Biochemist: A tryptophan lies exposed on the strands of this target, a right-handed parallel beta-helix repeat-containing protein from Streptomyces. Our minibinder has 65 residues and faces that surface with two helices and two strands.

The target sequence is: MSTHDNYESGFQLQGSSSDNRILNLDSHGNRDPRKDGESADGLAVKEGSGSGNVVRGARLWNNVDDGFDAWKFASPILIENTISYGNGYNRWNFPDFAGDGNGFKMGGGSPAPAVGHALRNSIAFRNAAHGVTDNGNPGKLALTRDTTWANAGTGFDADTSGAAATLTANLSVTDARAAAVGARF

The starting binder is: MTEAERRALMLREFRDLLAGASRRESEDVQRQAQAQRAAAPGNRFEEVVELQGKRFSFVAIRVTN

Folding the sequences together gives this model.
Amino acid sequence: MSTHDNYESGFQLQGSSSDNRILNLDSHGNRDPRKDGESADGLAVKEGSGSGNVVRGARLWNNVDDGFDAWKFASPILIENTISYGNGYNRWNFPDFAGDGNGFKMGGGSPAPAVGHALRNSIAFRNAAHGVTDNGNPGKLALTRDTTWANAGTGFDADTSGAAATLTANLSVTDARAAAVGARF
Amino acid sequence: MTEAERRALMLREFRDLLAGASRRESEDVQRQAQAQRAAAPGNRFEEVVELQGKRFSFVAIRVTN
């Protein structure tokens, strides 16, 4: 499936969502011109719960906000073989640009639900902020064989998920900072 | 042109090539990005990725807990 140039997120699941298989999604160039680029992600699975959701083989690029966004989703999502890049740059000349620019936003909320999302064999490349961020999620993230590459922020931001997270065989490649892991409680 | 400017141009070129890449080419980039994790000594090493006949070389740092 290919989705692009929407005035909202390219693809979104919200609420009670279970057993979805999002396969080979191409999602790019999404933007929200009404509010300076806020909230237009490549793929959003947020504000809900449900087990068995899988993202596999997605390509998420040049979106105004994040590539992938799991804000307020309270059940584990498996993401694998996915590339997220070039997100969060003001390509549309918004005067008060507000895009976040994470490759993979693996949580969030006030308070963030503790959720063990998994990201495997995936690349976050040249995003305007972090490659992978827990976004305040204190859950047991599983980050395995991922590569964060030339992101303007931290490659692997597991600062909140900390010692609960498992990071295995990951690489940071020319990110502004390779990782933040368990440094803050 | 400075080394920082040359690196920025290389990264922009790679991004632009990746946006036009076929799914097979994107999967090949992912496979190459995996290729060097086990072999190199130490926490820092050079990773090389080919896309559409061009070579892109970067310093990689292991992130494991």

Structural biologist: All the structures and binding outcomes here are computer predictions, not measurements. Each step is compared with the parent sequence, meaning the best design so far.

Biochemist: Does the A33E variant gain or lose affinity compared with the parent sequence?

Structural biologist: It loses predicted affinity. Ala33, in the binder's second helix, only grazes target Thr147 and Leu171. The variant has no reliable placement, but a larger, charged side chain probably suits that uncharged patch poorly.

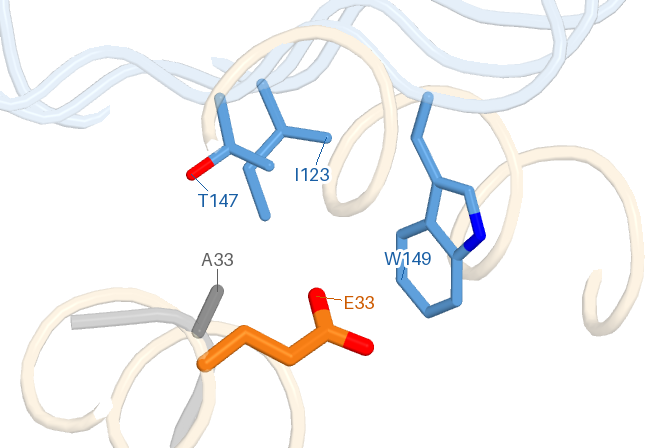
A33E overlaid on the parent's pose, with the old side chain in gray, the new one in orange, and target Ile123, Thr147 and Trp149 in blue. Only one of the repeated predictions is pictured each time, with dashes for its possible hydrogen bonds; only those that persist from model to model count as bonds in the text.

Biochemist: Suppose F58P were present. Would this be a poorer binder?

Structural biologist: Yes, a poorer one, by prediction. Phe58, on the binder's second strand, rests against that tryptophan, target Trp149, along with Val173 and Thr174. The variant's pose is uncertain, but proline removes the aromatic ring and may also distort the strand.

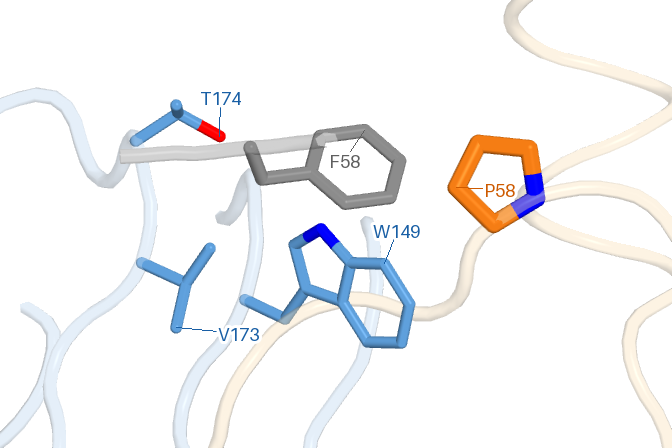
F58P overlaid on the parent's pose, beside target Trp149, Val173 and Thr174.

Biochemist: So if I introduce Q30E, does binding go down?

Structural biologist: Yes, predicted binding drops. Gln30, in the binder's second helix, lies against target Ile123. Glutamate has nearly the same shape, so the cost may come from burying a charge, though no dependable pose confirms it.

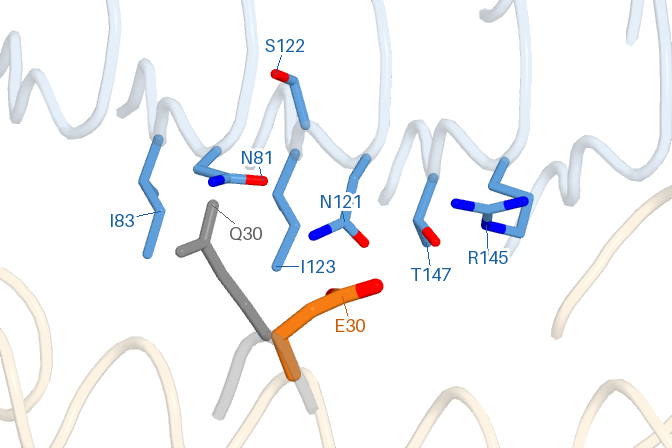
Q30E overlaid on the parent's pose, among target residues including Asn121, Ile123, Arg145 and Thr147.

Biochemist: If we introduce N65R, should we expect an improvement?

Structural biologist: No, expect a decline. The binder's terminal Asn65 hydrogen-bonds to the backbone of target Ala165 and Leu167 and nestles against Leu167. Arginine may be too long for that arrangement, but its own contacts are unresolved.

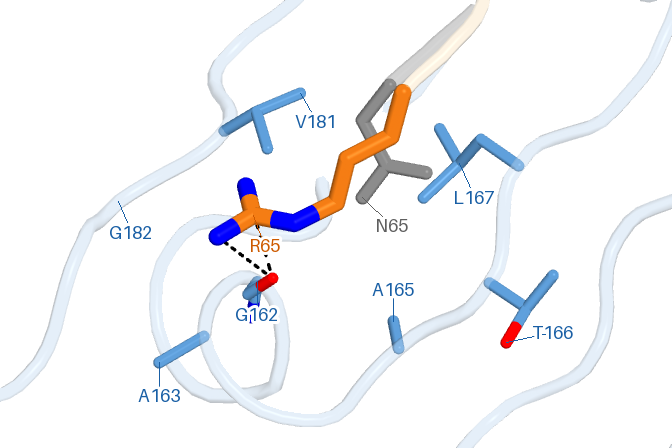
N65R, with target residues including Ala165, Thr166 and Leu167.

Biochemist: Is the effect of R23E on affinity positive, negative, or null?

Structural biologist: Negative, as modelled. Arg23, in the binder's second helix, forms a salt bridge with target Asp26 and hydrogen-bonds to the backbone of Asn24 and Gly57. The variant cannot be placed with confidence. Glutamate would relieve the repulsion from nearby target Arg59, but losing those bonds and facing Asp26 presumably costs more.

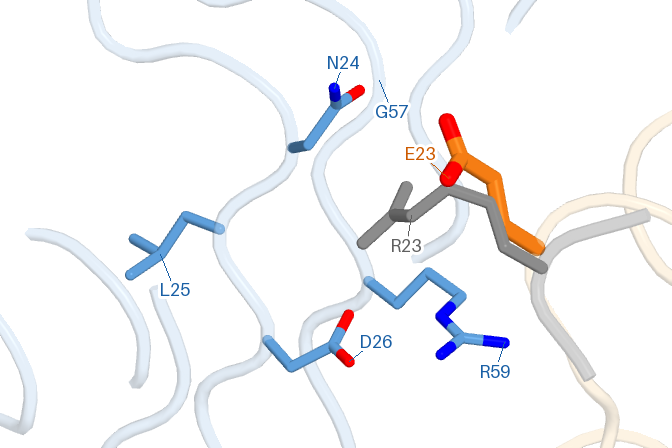
R23E overlaid on the parent's pose, near target Asn24, Asp26, Gly57 and Arg59.

Biochemist: Does V63K gain or lose affinity?

Structural biologist: It is predicted to lose affinity. Val63, on the binder's second strand, pairs its backbone with target Asn170 and tucks against Phe156 and Ala179. No clear pose emerges, but lysine would bring a charge into a largely nonpolar spot.

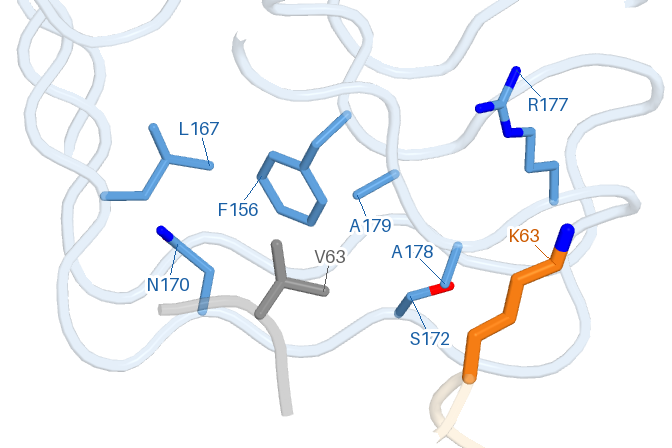
V63K overlaid on the parent's pose, with target residues including Phe156, Asn170 and Ala179.

Biochemist: Suppose we had F58Y. Would the binder be poorer?

Structural biologist: No, it is predicted to be about as good, so the parent sequence stays. Unlike proline, tyrosine keeps a ring that could cover target Trp149 and Val173, and it suits a strand. That is an inference, since this variant's placement is also uncertain.

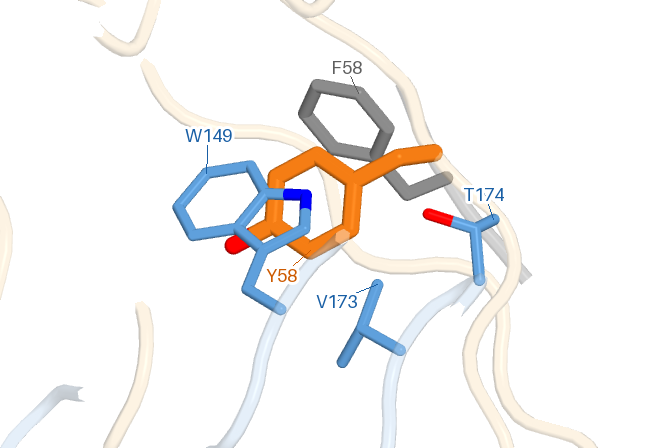
F58Y overlaid on the parent's pose, beside target Trp149, Val173 and Thr174.

Biochemist: If I introduce S22L, does binding go down?

Structural biologist: Yes, computed binding falls. Ser22, in the loop between the binder's helices, makes only glancing contact with target Arg59. The variant lacks a trustworthy pose, and so slight a contact doesn't explain the loss.

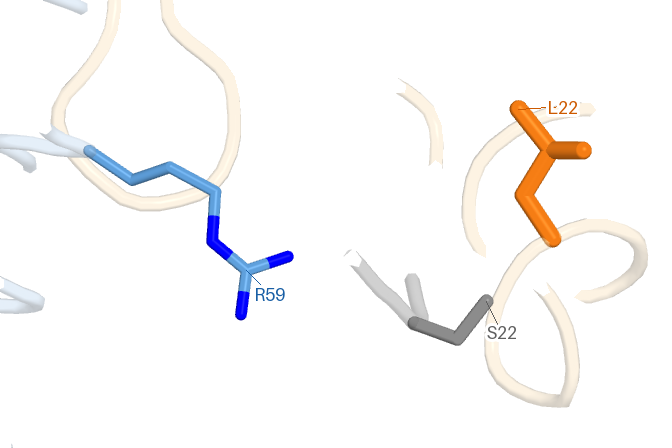
S22L overlaid on the parent's pose, near target Arg59.

Biochemist: Should we expect A33D to improve the binder?

Structural biologist: No, a decline is expected, and the complex is again poorly defined. Both acids now fare worse than alanine beside target Thr147 and Leu171. Either charge or bulk could be responsible, because both changes add both.

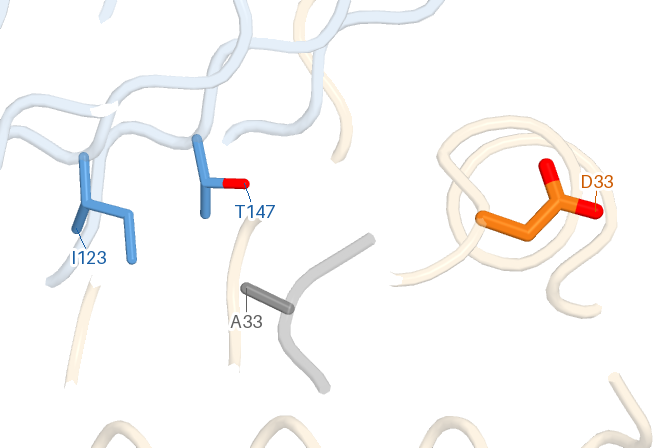
A33D overlaid on the parent's pose, near target Ile123 and Thr147.

Biochemist: Is the effect of A21V positive, negative, or null?

Structural biologist: Negative, in the prediction. Binder Ala21 hydrogen-bonds to target Arg59 through its backbone. Valine could in principle do the same, so its branched side chain may instead disturb the loop between the helices. There is no firm pose to check that against.

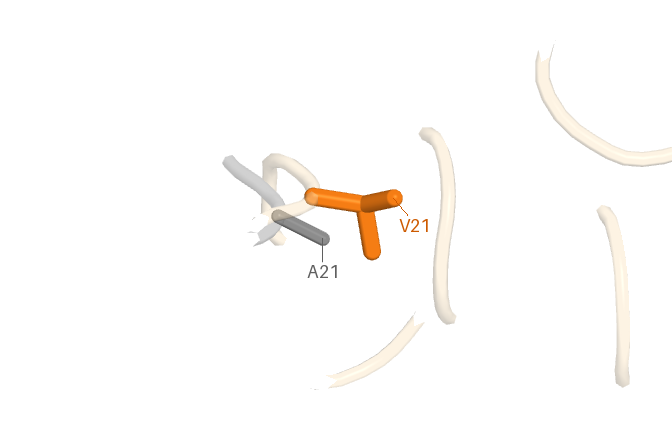
A21V, with no target residue close enough to be drawn.

Biochemist: Does the V63W variant gain or lose affinity?

Structural biologist: It loses modelled affinity, and its position on the target is unsettled. Tryptophan is hydrophobic but probably too large for the space valine fills by target Phe156 and Ala179. Together with lysine, it suggests this site prefers something compact.

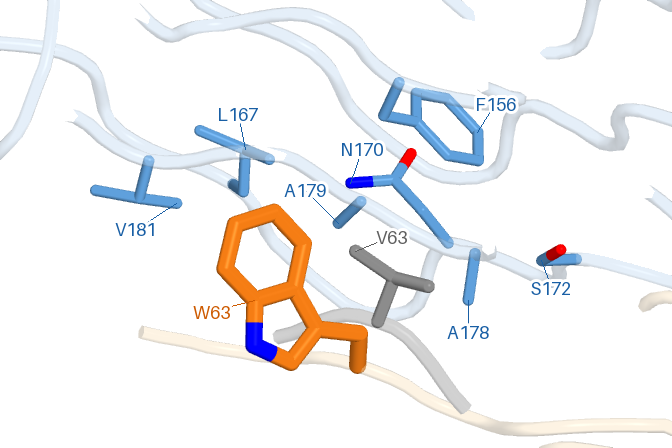
V63W, with target residues including Phe156, Leu167, Asn170 and Ala179.

Biochemist: Suppose F45Q were present. Would that make a poorer binder?

Structural biologist: Yes, a poorer one is predicted. Phe45, on the binder's first strand, leans on target Leu171. Polar glutamine is likely a weak substitute in that greasy contact, although where it would sit is unclear.

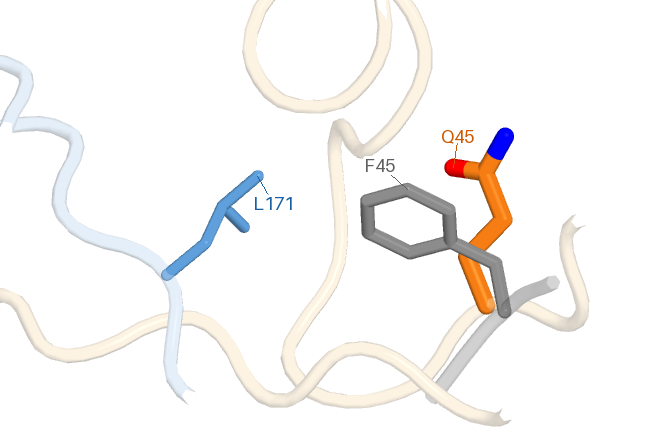
F45Q, beside target Leu171.

Biochemist: So if I introduce E47L, does binding go down?

Structural biologist: No, predicted binding goes up by a large margin. Glu47, on the binder's first strand, only brushes target Leu171 and Val173, whereas leucine settles against Trp149 and Val173. The likely benefit is that a hydrocarbon replaces a charge beside a hydrophobic patch. Other contacts shift too: target Phe125 now meets binder Leu18 instead of Leu11 and Phe14. This variant becomes the parent sequence.

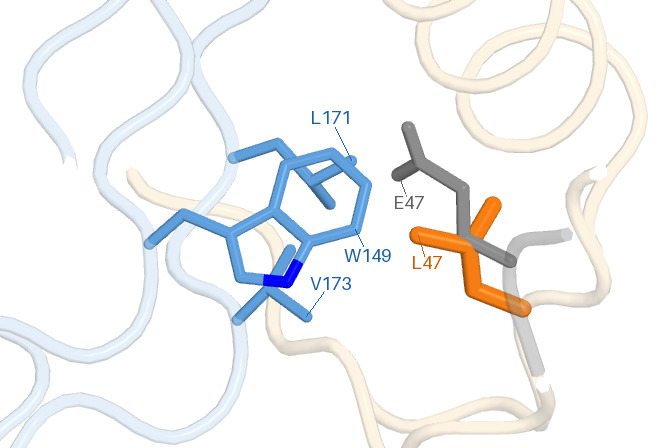
E47L, with target Trp149, Leu171 and Val173.

Biochemist: If we add F14D, should we expect an improvement?

Structural biologist: No, expect a decline. Phe14, in the binder's first helix, touches target Trp149, while aspartate finds no lasting partner. Binder Leu17 picks up a contact with Trp149, but binder Ala19 loses its hydrogen bond and packing with target Tyr85. The phenylalanine may therefore help seat the helix as well as cover the tryptophan.

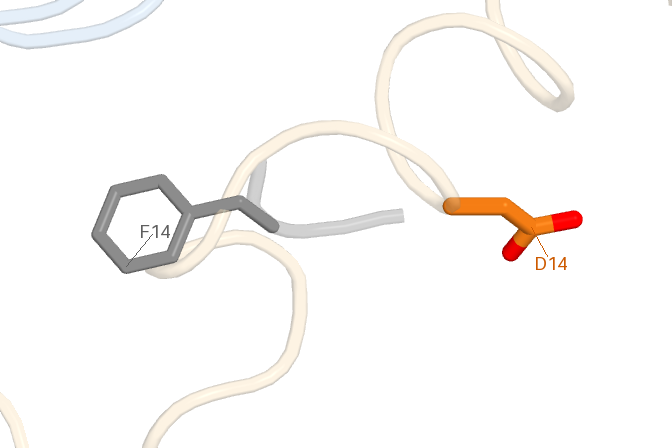
F14D, with the parent binder overlaid on the new pose and no target residue close enough to be drawn.

Biochemist: Is the effect of I61T positive, negative, or null?

Structural biologist: Null, as computed, so the binder keeps Ile61. At this second-strand position, both residues pair with the backbone of target Ser172 and contact Ala178. Threonine is beta-branched like isoleucine, which plausibly preserves the strand, and the backbone bond needs no particular side chain.

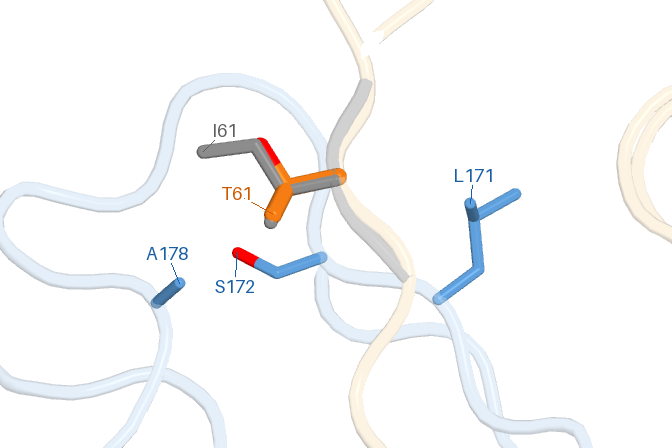
I61T, with target Leu171, Ser172 and Ala178.

Biochemist: Does R15L gain or lose affinity against the parent sequence?

Structural biologist: It gains predicted affinity. Arg15, in the binder's first helix, lies against target Arg126, putting two positive charges together. Leucine keeps that contact without the repulsion and also reaches target Phe125 and Trp149. Binder Asp16 now forms a salt bridge with Arg126, though some contacts lapse, including that of binder Leu47 with target Val173. Better charge pairing and more nonpolar contact probably both help. R15L joins E47L in the parent sequence.

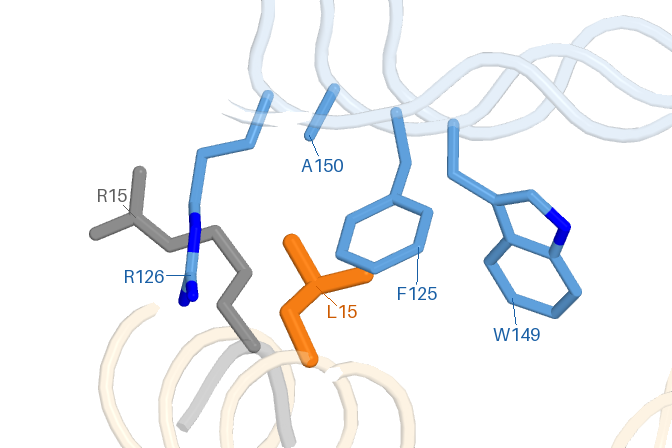
R15L, with target Phe125, Arg126, Trp149 and Ala150.

Biochemist: Suppose L11K were added. Would the binder become poorer?

Structural biologist: No, it is predicted to be about as good as before, and the change isn't kept. Leu11, in the binder's first helix, touches target Ala150, and lysine touches both Ala150 and Thr174. Its hydrocarbon stem may stand in for leucine while its charged tip stays in water.

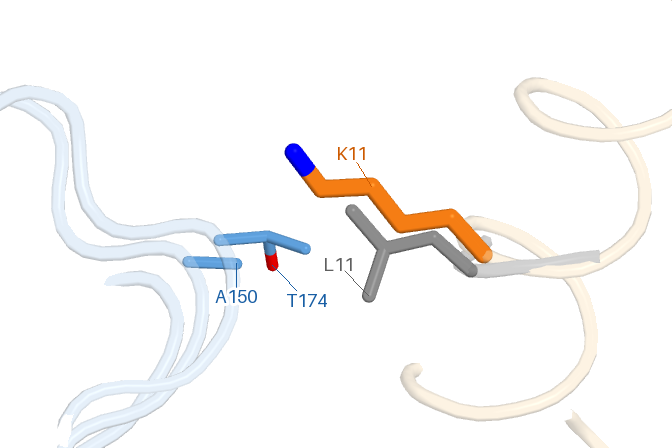
L11K, with target Ala150 and Thr174.

Biochemist: Which design comes out best overall?

Structural biologist: The one carrying E47L and R15L. It is predicted to bind far better than the start, and its interface is modelled with confidence.

Its sequence is: MTEAERRALMLREFLDLLAGASRRESEDVQRQAQAQRAAAPGNRFELVVELQGKRFSFVAIRVTN

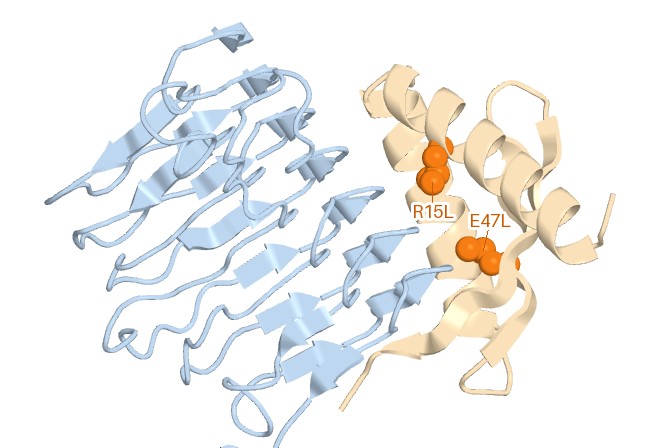
The whole final complex, with the target in pale blue, the binder in pale orange, and the side chains from R15L and E47L as orange spheres.

Biochemist: So what does this target want from a binder?

Structural biologist: The predictions favor hydrophobic cover for target Trp149 and its neighbors Phe125, Leu171 and Val173. On the binder, that means leucine at 15 and 47, phenylalanine at 14 and 45, and an aromatic ring at 58, where tyrosine does about as well as phenylalanine.

Around that patch, they favor keeping the polar anchors: binder Arg23 against target Asp26, a neutral Gln30 bonding to target Asn121 and Thr147, and Asn65 on the target's backbone. The binder's second strand pairs with target Ser172 and Asn170, with a compact valine at 63. Positions 11 and 61 are more forgiving, accepting lysine and threonine respectively.

They disfavor acids at binder positions 14, 23, 30, 33 and 47, an arginine facing target Arg126, and proline at 58. The larger side chains tried at 21, 22, 63 and 65 all lower predicted binding too, even the hydrophobic ones, so added nonpolar surface seems most useful where it meets the patch around the target's tryptophan.